Substitutions in an antibody Fv modelled against ParE

The target is the plasmid stabilization system protein ParE from Propionibacteriaceae: MSRPLHYSPEALAQLDELEIYLVERAGPRIADAYLDRLLAYCDRLAEDPIVGHHRDDLLPGLMTRVFEKSRVVCFLQTSSGVHVIAIYGSGQDWEHHLRDSAP

The starting Fv, with VH and VL each numbered sequentially, is: VH: QVQLLQSGAELVRPGASVTLSCKASGYTFRSLLMHWVKQTPVRGLDWIGAFLGKREIHASNQKVKGRAILTADKSSSTAYMELRSLTSEDSAVYYCTRSRRSAAMDVWGTGTTVTVSS VL: DVLMTQTPLSLPVSLGGQASISCRSSQSLLNSFGDTALEWYLQKPGQSPKLLIYKASIRASGVPDRFSGSGSGTDFTLKISRVETEDLGVYYCFQNRIIPLTFGGGTKLEIK

In silico complex, binder last:
Amino acid sequence: MSRPLHYSPEALAQLDELEIYLVERAGPRIADAYLDRLLAYCDRLAEDPIVGHHRDDLLPGLMTRVFEKSRVVCFLQTSSGVHVIAIYGSGQDWEHHLRDSAP
Amino acid sequence: QVQLLQSGAELVRPGASVTLSCKASGYTFRSLLMHWVKQTPVRGLDWIGAFLGKREIHASNQKVKGRAILTADKSSSTAYMELRSLTSEDSAVYYCTRSRRSAAMDVWGTGTTVTVSS
Amino acid sequence: DVLMTQTPLSLPVSLGGQASISCRSSQSLLNSFGDTALEWYLQKPGQSPKLLIYKASIRASGVPDRFSGSGSGTDFTLKISRVETEDLGVYYCFQNRIIPLTFGGGTKLEIK
Repeated sequence: MSRPLHYSPEALAQLDELEIYLVERAGPRIADAYLDRLLAYCDRLAEDPIVGHHRDDLLPGLMTRVFEKSRVVCFLQTSSGVHVIAIYGSGQDWEHHLRDSAP
Repeated sequence: QVQLLQSGAELVRPGASVTLSCKASGYTFRSLLMHWVKQTPVRGLDWIGAFLGKREIHASNQKVKGRAILTADKSSSTAYMELRSLTSEDSAVYYCTRSRRSAAMDVWGTGTTVTVSS
Repeated sequence: DVLMTQTPLSLPVSLGGQASISCRSSQSLLNSFGDTALEWYLQKPGQSPKLLIYKASIRASGVPDRFSGSGSGTDFTLKISRVETEDLGVYYCFQNRIIPLTFGGGTKLEIK
């Protein structure tokens, strides 16, 4: 069983920025292939069983998974589905960013 | 120079459908992160929804919710919005606009006036 | 939905004067990047909207430094020093944190 997958505005902005970065660095063909794999990976986050590292210390219910050793996908599971709330580069200080934005 | 060129004005009857187009030029339309915004004199600007590549995101604007279908054609760098079951409440100017993370909605289309005549 | 409340609805000013526009959100706009997802747009008569300010305080490219944005959390202000005729139009705040994305009701800047 899979649940609806949603993206936050922040996650959408990060995907857009990542495409720009990859096109500039590696060209559009490589960028498209990488993003297709990343989006497919995100789709699988919503398939049962939903698996990830629990990070309730950052946000209640937060889970994270690492895509290809390059991106940390931050997501929540709720009654309405799985919500990708951010996608950080592995070199970012993403833990502090999440603590500062917590409600 | 990046531009978003929108289709021309539409005069339609209630109950009909209309499809608005938005063509990007001067830039490779890669991410397809495109927003659609409605404008009326009474309500001002209302966000309708956005489309990201393989995903479609709709706003909870009650007047167009469920009736707006957002698509894109990467090969022609064109975004589309189909509005179904039109009423006089849908008479408005509709904008497409591109967002970038650091620059927000930094490129706006020319706008398309839709008039739903009774 | 996040409610964005702008005041005033109409703001008459003298040329060369100063204008101040308030925008309040019903929820915090601080995002997971540590940025405030608050933007300001100007729509001049007969034109499409144009981005002025993003992240609450950062001027978009080509925007004169007489425009400044400030605020955090839920309370935001756009200030315009030395108002010129080219500044006339309707100003909108916009939140880009929580879907559905929402605009304020607008503030019309006009000459006294």

All structures and effects described here come from computational prediction of the interface, not from measurement.

The VH R30Y variant is predicted to lose affinity for the target. In the parent sequence, R30 of CDR-H1 forms salt bridges with target E19 and D32 and rests against P28. The variant cannot be placed reliably on the target, but tyrosine has no positive charge to offer the two carboxylates, which is a likely reason for the loss.

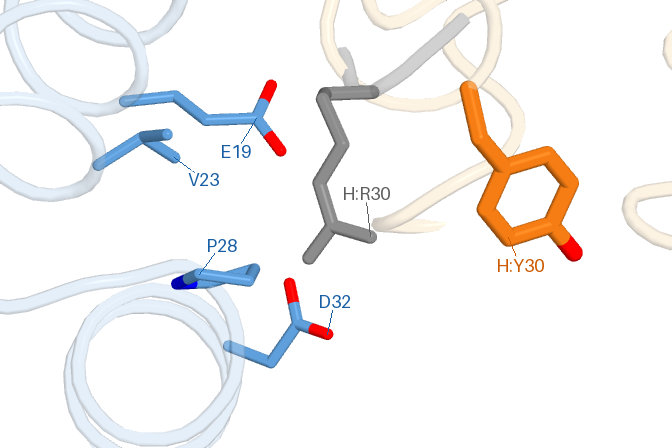
VH R30Y superimposed on the parent pose, with the old side chain in gray, the new one in orange, and target E19, V23, P28 and D32 in blue. These views use one predicted model apiece and draw its polar contacts as dashes; the text counts only contacts that most of the models share.

With VH S31N, the modelled binder underperforms the parent sequence. This CDR-H1 serine lies against target E19, whereas the asparagine variant has no dependable binding geometry. The larger amide may fit poorly where the loop approaches the target helix.

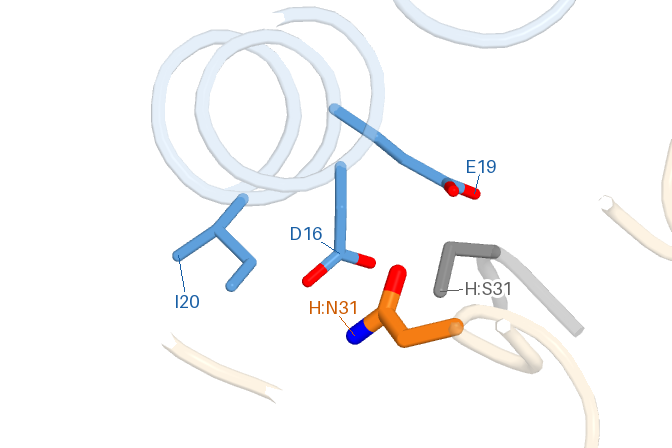
VH S31N beside target D16, E19 and I20.

Predicted affinity for VH S31N/R101E declines from that of the parent sequence. Before the change, S31 contacts target E19 and R101 of CDR-H3 contacts target E17; afterwards, the arrangement of the complex is uncertain. A glutamate facing E17 could be repelled, but S31N is already unfavorable alone, so the cost of reversing the charge is not established.

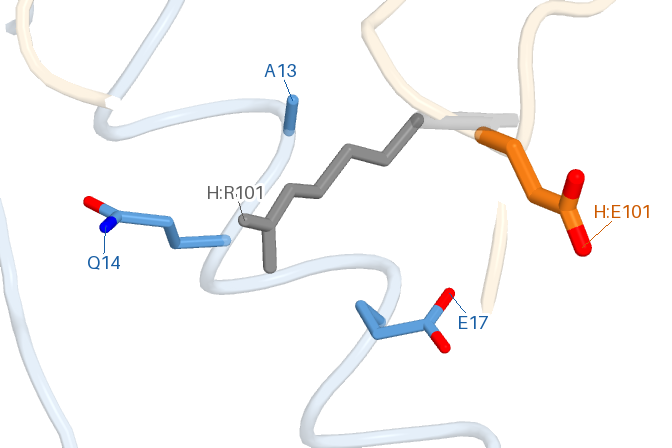
VH R101E overlaid on the parent pose, near target A13, Q14 and E17.

Once VH R30T/L52K is introduced, the predicted interaction weakens, and no clear binding mode emerges. Threonine cannot reproduce the salt bridges from R30 to target E19 and D32. In CDR-H2, lysine puts a charge where L52 meets the nonpolar target residues L12 and L15. Either substitution could account for the result.

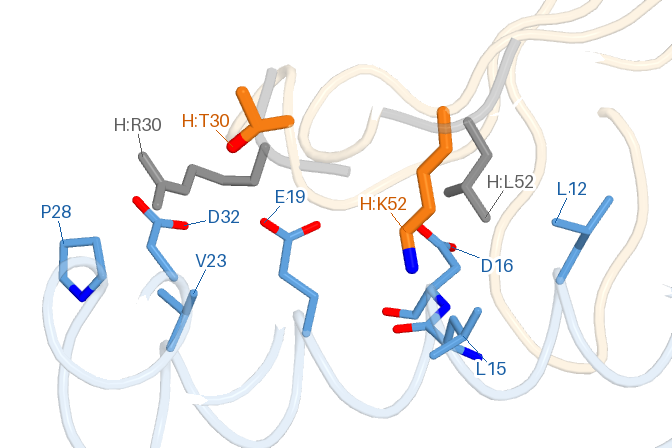
VH R30T/L52K overlaid on the parent pose, with target L12, L15, E19, P28 and D32.

For predicted binding, VL S32M/I99L is of little consequence, and the parent sequence is retained. S32 of CDR-L1 hydrogen bonds with target E10, Y88 and S101. Methionine keeps only the backbone bond to S101, but adds nonpolar contact with target I85 and L98. In CDR-L3, leucine sits against target P9 as isoleucine does. Elsewhere, VH S31 reaches target I20, VH K74 pairs with target E19, and VL F33 meets target A86. These gains may roughly offset the lost hydrogen bonds.

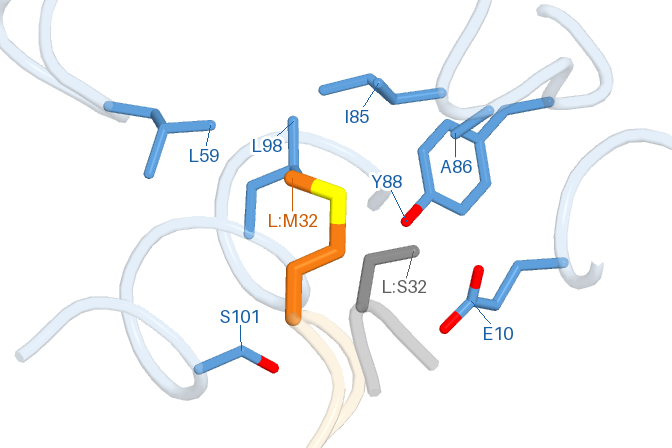
VL S32M among target E10, I85, Y88, L98 and S101.

Against the target, the VL S32D form is expected to perform worse than the parent sequence. Its placement is too uncertain to show what becomes of the serine's hydrogen bonds. Since methionine is tolerated here, at least alongside VL I99L, the problem is more plausibly a negative charge next to target E10 than the loss of the hydroxyl.

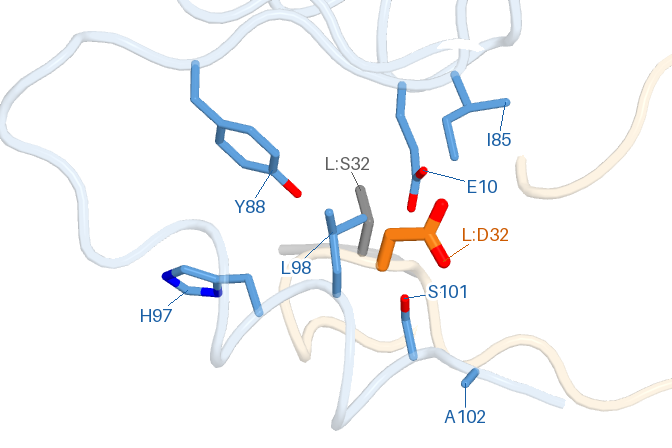
VL S32D superimposed on the parent pose, near target E10, Y88 and S101.

The VL F33L variant is predicted to gain affinity, and it becomes the parent sequence. The CDR-L1 phenylalanine lies against target E10, Q14 and Y88, while leucine keeps E10 and Q14 and gives up Y88. The contacts alone do not explain the gain, although a smaller aliphatic side chain may settle more easily here than a rigid ring.

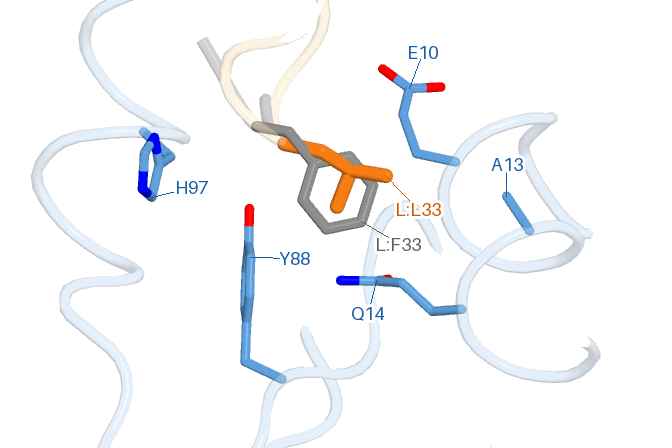
VL F33L with target E10, Q14 and Y88.

With VH R30H/VL L33R, the modelled binder falls far short of the parent sequence and has no well-defined position on the target. In the parent, VH R30 lies along target E19, V23 and P28, and VL L33 against target E10 and Q14. Histidine is shorter than arginine and mostly neutral, while arginine at VL 33 brings length and charge to a site that accepts leucine well. Both may contribute, and their effects cannot be separated.

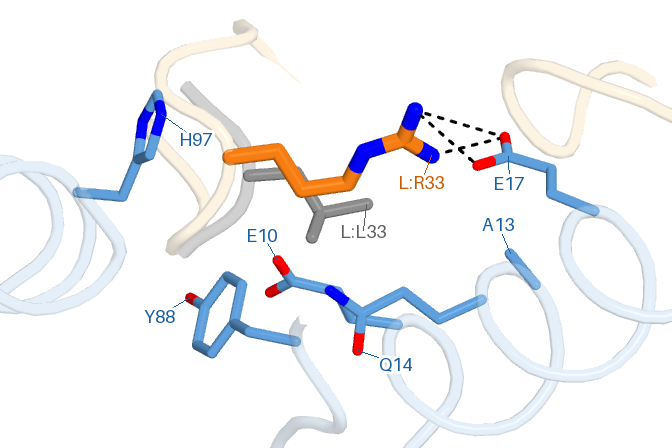
VL L33R near target E10, Q14, E17 and Y88.

Computed affinity for VL N96D falls below that of the parent sequence. Asparagine and aspartate alike only graze target P9 from this CDR-L3 position, but the neighboring VL R97 loses its hydrogen bond to the backbone of target S101. The effect may therefore be indirect, with the new carboxylate diverting the arginine or shifting the loop.

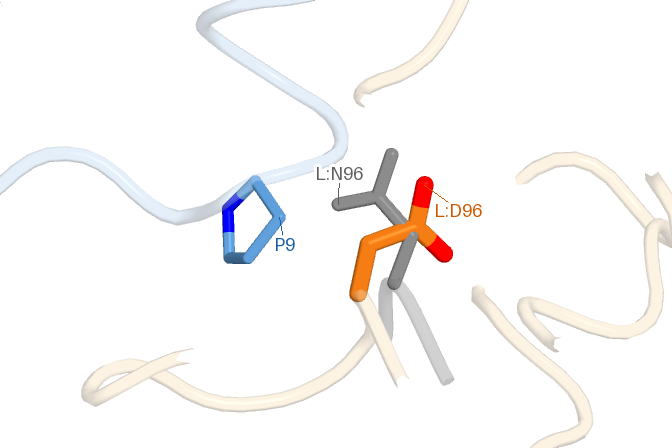
VL N96D next to target P9.

Once VH R55N/R101A is introduced, the predicted interaction weakens sharply. In the parent sequence, R55 of CDR-H2 rests on target L39 and forms a salt bridge with D43, while R101 makes a backbone hydrogen bond to target D16. The variant yields no trustworthy geometry. Removing two long cationic side chains probably spoils the match to this acidic surface, though the share of each is unknown.

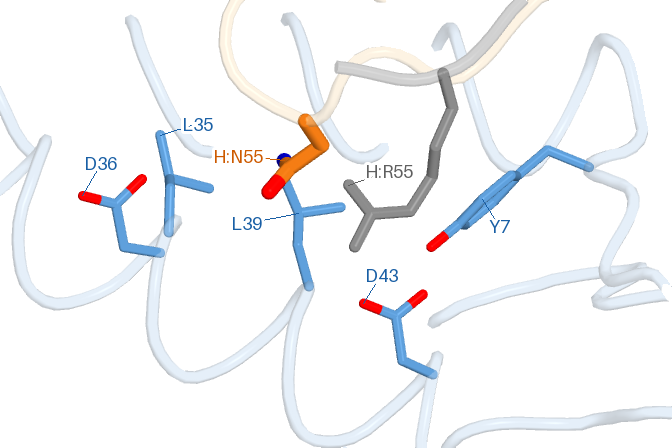
VH R55N overlaid on the parent pose, with target Y7, L39 and D43.

For predicted binding, VH K54R/VL I99F is highly beneficial, and both substitutions pass into the parent sequence. K54 of CDR-H2 pairs with target D36 in the starting design but has no stable partner in the F33L background. Arginine forms salt bridges with target E19, D32 and D36 and lies along L35 and L39, consistent with a broad guanidinium group engaging several carboxylates at once. Phenylalanine at VL 99 extends the contact with target P9 to S8 and L12. VH R30 loses some close contact with target E19. Both substitutions enlarge their footprints, so neither can be given sole credit.

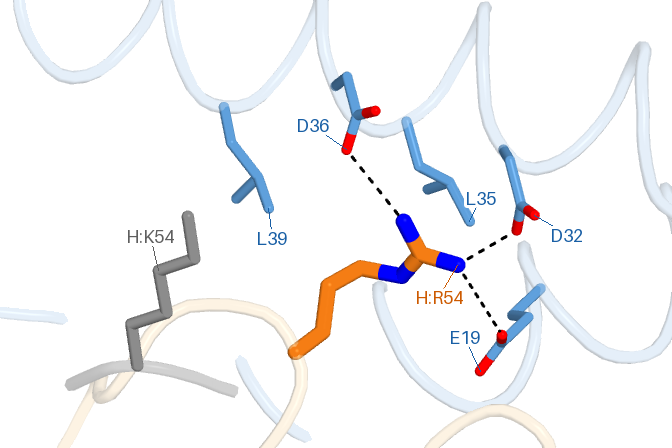
VH K54R, with the earlier binder superimposed on the new pose, among target E19, D32, L35, D36 and L39.

Against the target, the VH R30T/VL F99T form is expected to perform far worse than the parent sequence. Its binding mode is unresolved, but threonine offers neither the charge with which R30 pairs with target E19 and D32 nor the ring with which F99 covers target S8, P9 and L12. The decline may reflect either loss or both.

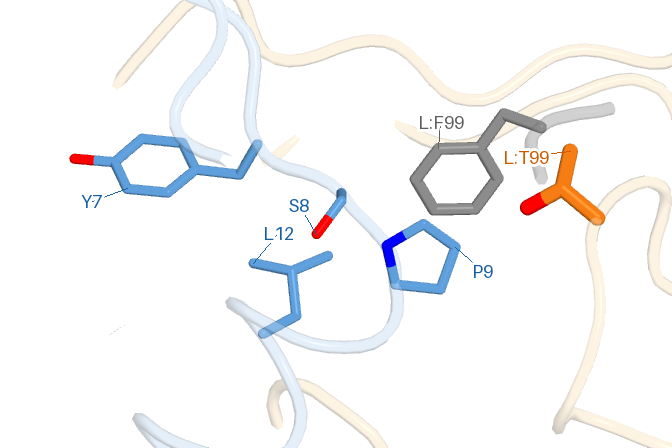
VL F99T beside target Y7, S8, P9 and L12.

The VH S99N variant is predicted to gain affinity and is carried forward as the parent sequence. Both serine and asparagine at this CDR-H3 position make only marginal contact with target D16. The differences appear elsewhere: VH L33 meets target D16, VH R101 forms a salt bridge with target E17, and VL L101 closes on target P9. Asparagine may thus support a loop conformation that presents other side chains more favorably.

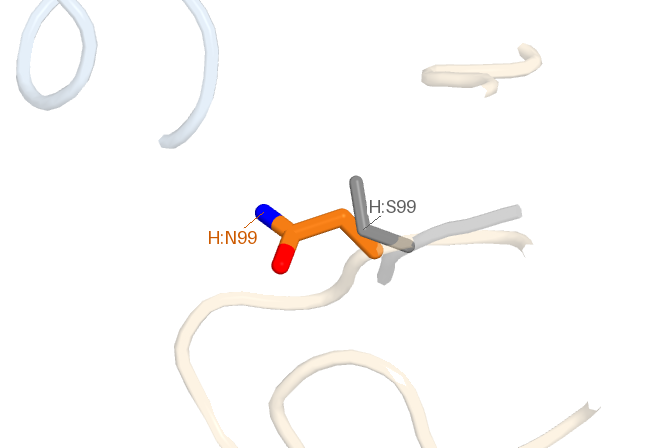
VH S99N, with no target residue near enough to be shown.

With VL L33Y, the modelled binder greatly underperforms the parent sequence. Tyrosine retains leucine's contacts with target E10 and Q14, reaches Y88 and Q92, and adds a hydrogen bond to Q92 and backbone hydrogen bonds to E10 and H97. VL L30 also gains contact with target S101. This richer network does not explain the decline. Because phenylalanine also fares worse than leucine, an aromatic ring here may carry a cost in strain or desolvation.

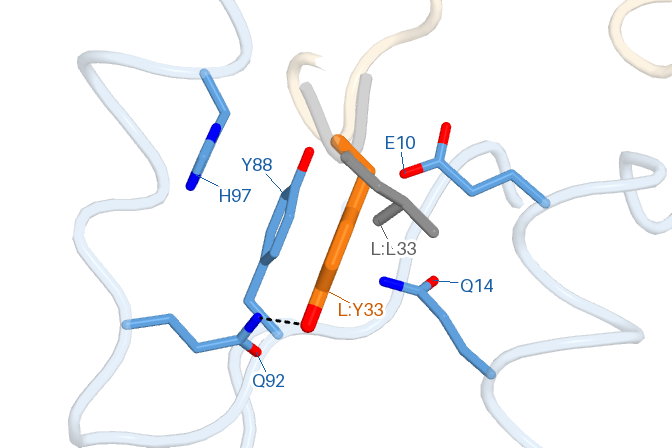
VL L33Y among target E10, Q14, Y88, Q92 and H97.

Predicted affinity for VH S31K drops steeply from that of the parent sequence. The serine's hydrogen bond to target D16 gives way to a lysine that lies against D16 and forms a salt bridge with it, while VH R100 loses its own bridge to that residue. Lysine appears to compete for a carboxylate that is already paired. Together with S31N, this also suggests that the position has little room for a larger side chain.

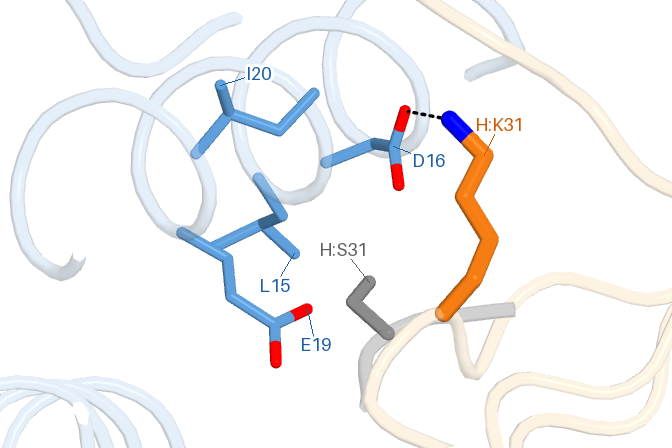
VH S31K with target L15, D16, E19 and I20.

The best design overall carries VH K54R/S99N and VL F33L/I99F. Its interface is modelled with confidence, and it is predicted to bind far better than the starting Fv. Its sequence is: VH: QVQLLQSGAELVRPGASVTLSCKASGYTFRSLLMHWVKQTPVRGLDWIGAFLGRREIHASNQKVKGRAILTADKSSSTAYMELRSLTSEDSAVYYCTRNRRSAAMDVWGTGTTVTVSS VL: DVLMTQTPLSLPVSLGGQASISCRSSQSLLNSLGDTALEWYLQKPGQSPKLLIYKASIRASGVPDRFSGSGSGTDFTLKISRVETEDLGVYYCFQNRIFPLTFGGGTKLEIK

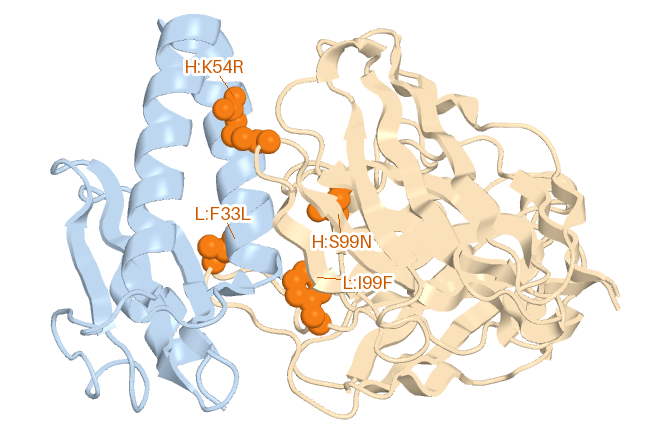
The final complex, with the target in pale blue, the binder in pale orange, and side chains that differ from the start as orange spheres.

The predictions favor a binder that meets the acidic helices of ParE with well-placed arginines. VH R30 and R54 share target E19 and D32, with R54 also reaching D36, while VH R55, R100 and R101 pair with target D43, D16 and E17, respectively. Every variant that removes one of these arginines fares worse, although only R30 is replaced in isolation. The nonpolar patch around target P9, L12 and L15 is matched by hydrophobic side chains: VH L33, L52 and I57, and VL F99 and L101. The ring at VL 99 is favored in combination with VH R54.

Elsewhere, the predictions favor modest size: serine at VH 31, leucine rather than an aromatic residue at VL 33, and asparagine in a supporting role at VH 99. They argue against aspartate at VL 32 or 96 and against a lysine at VH 31 that competes for target D16. On weaker evidence, they also disfavor a charge at VH 52. Additional contacts or positive charge are not sufficient in themselves, and each side chain must suit its site without displacing an existing interaction.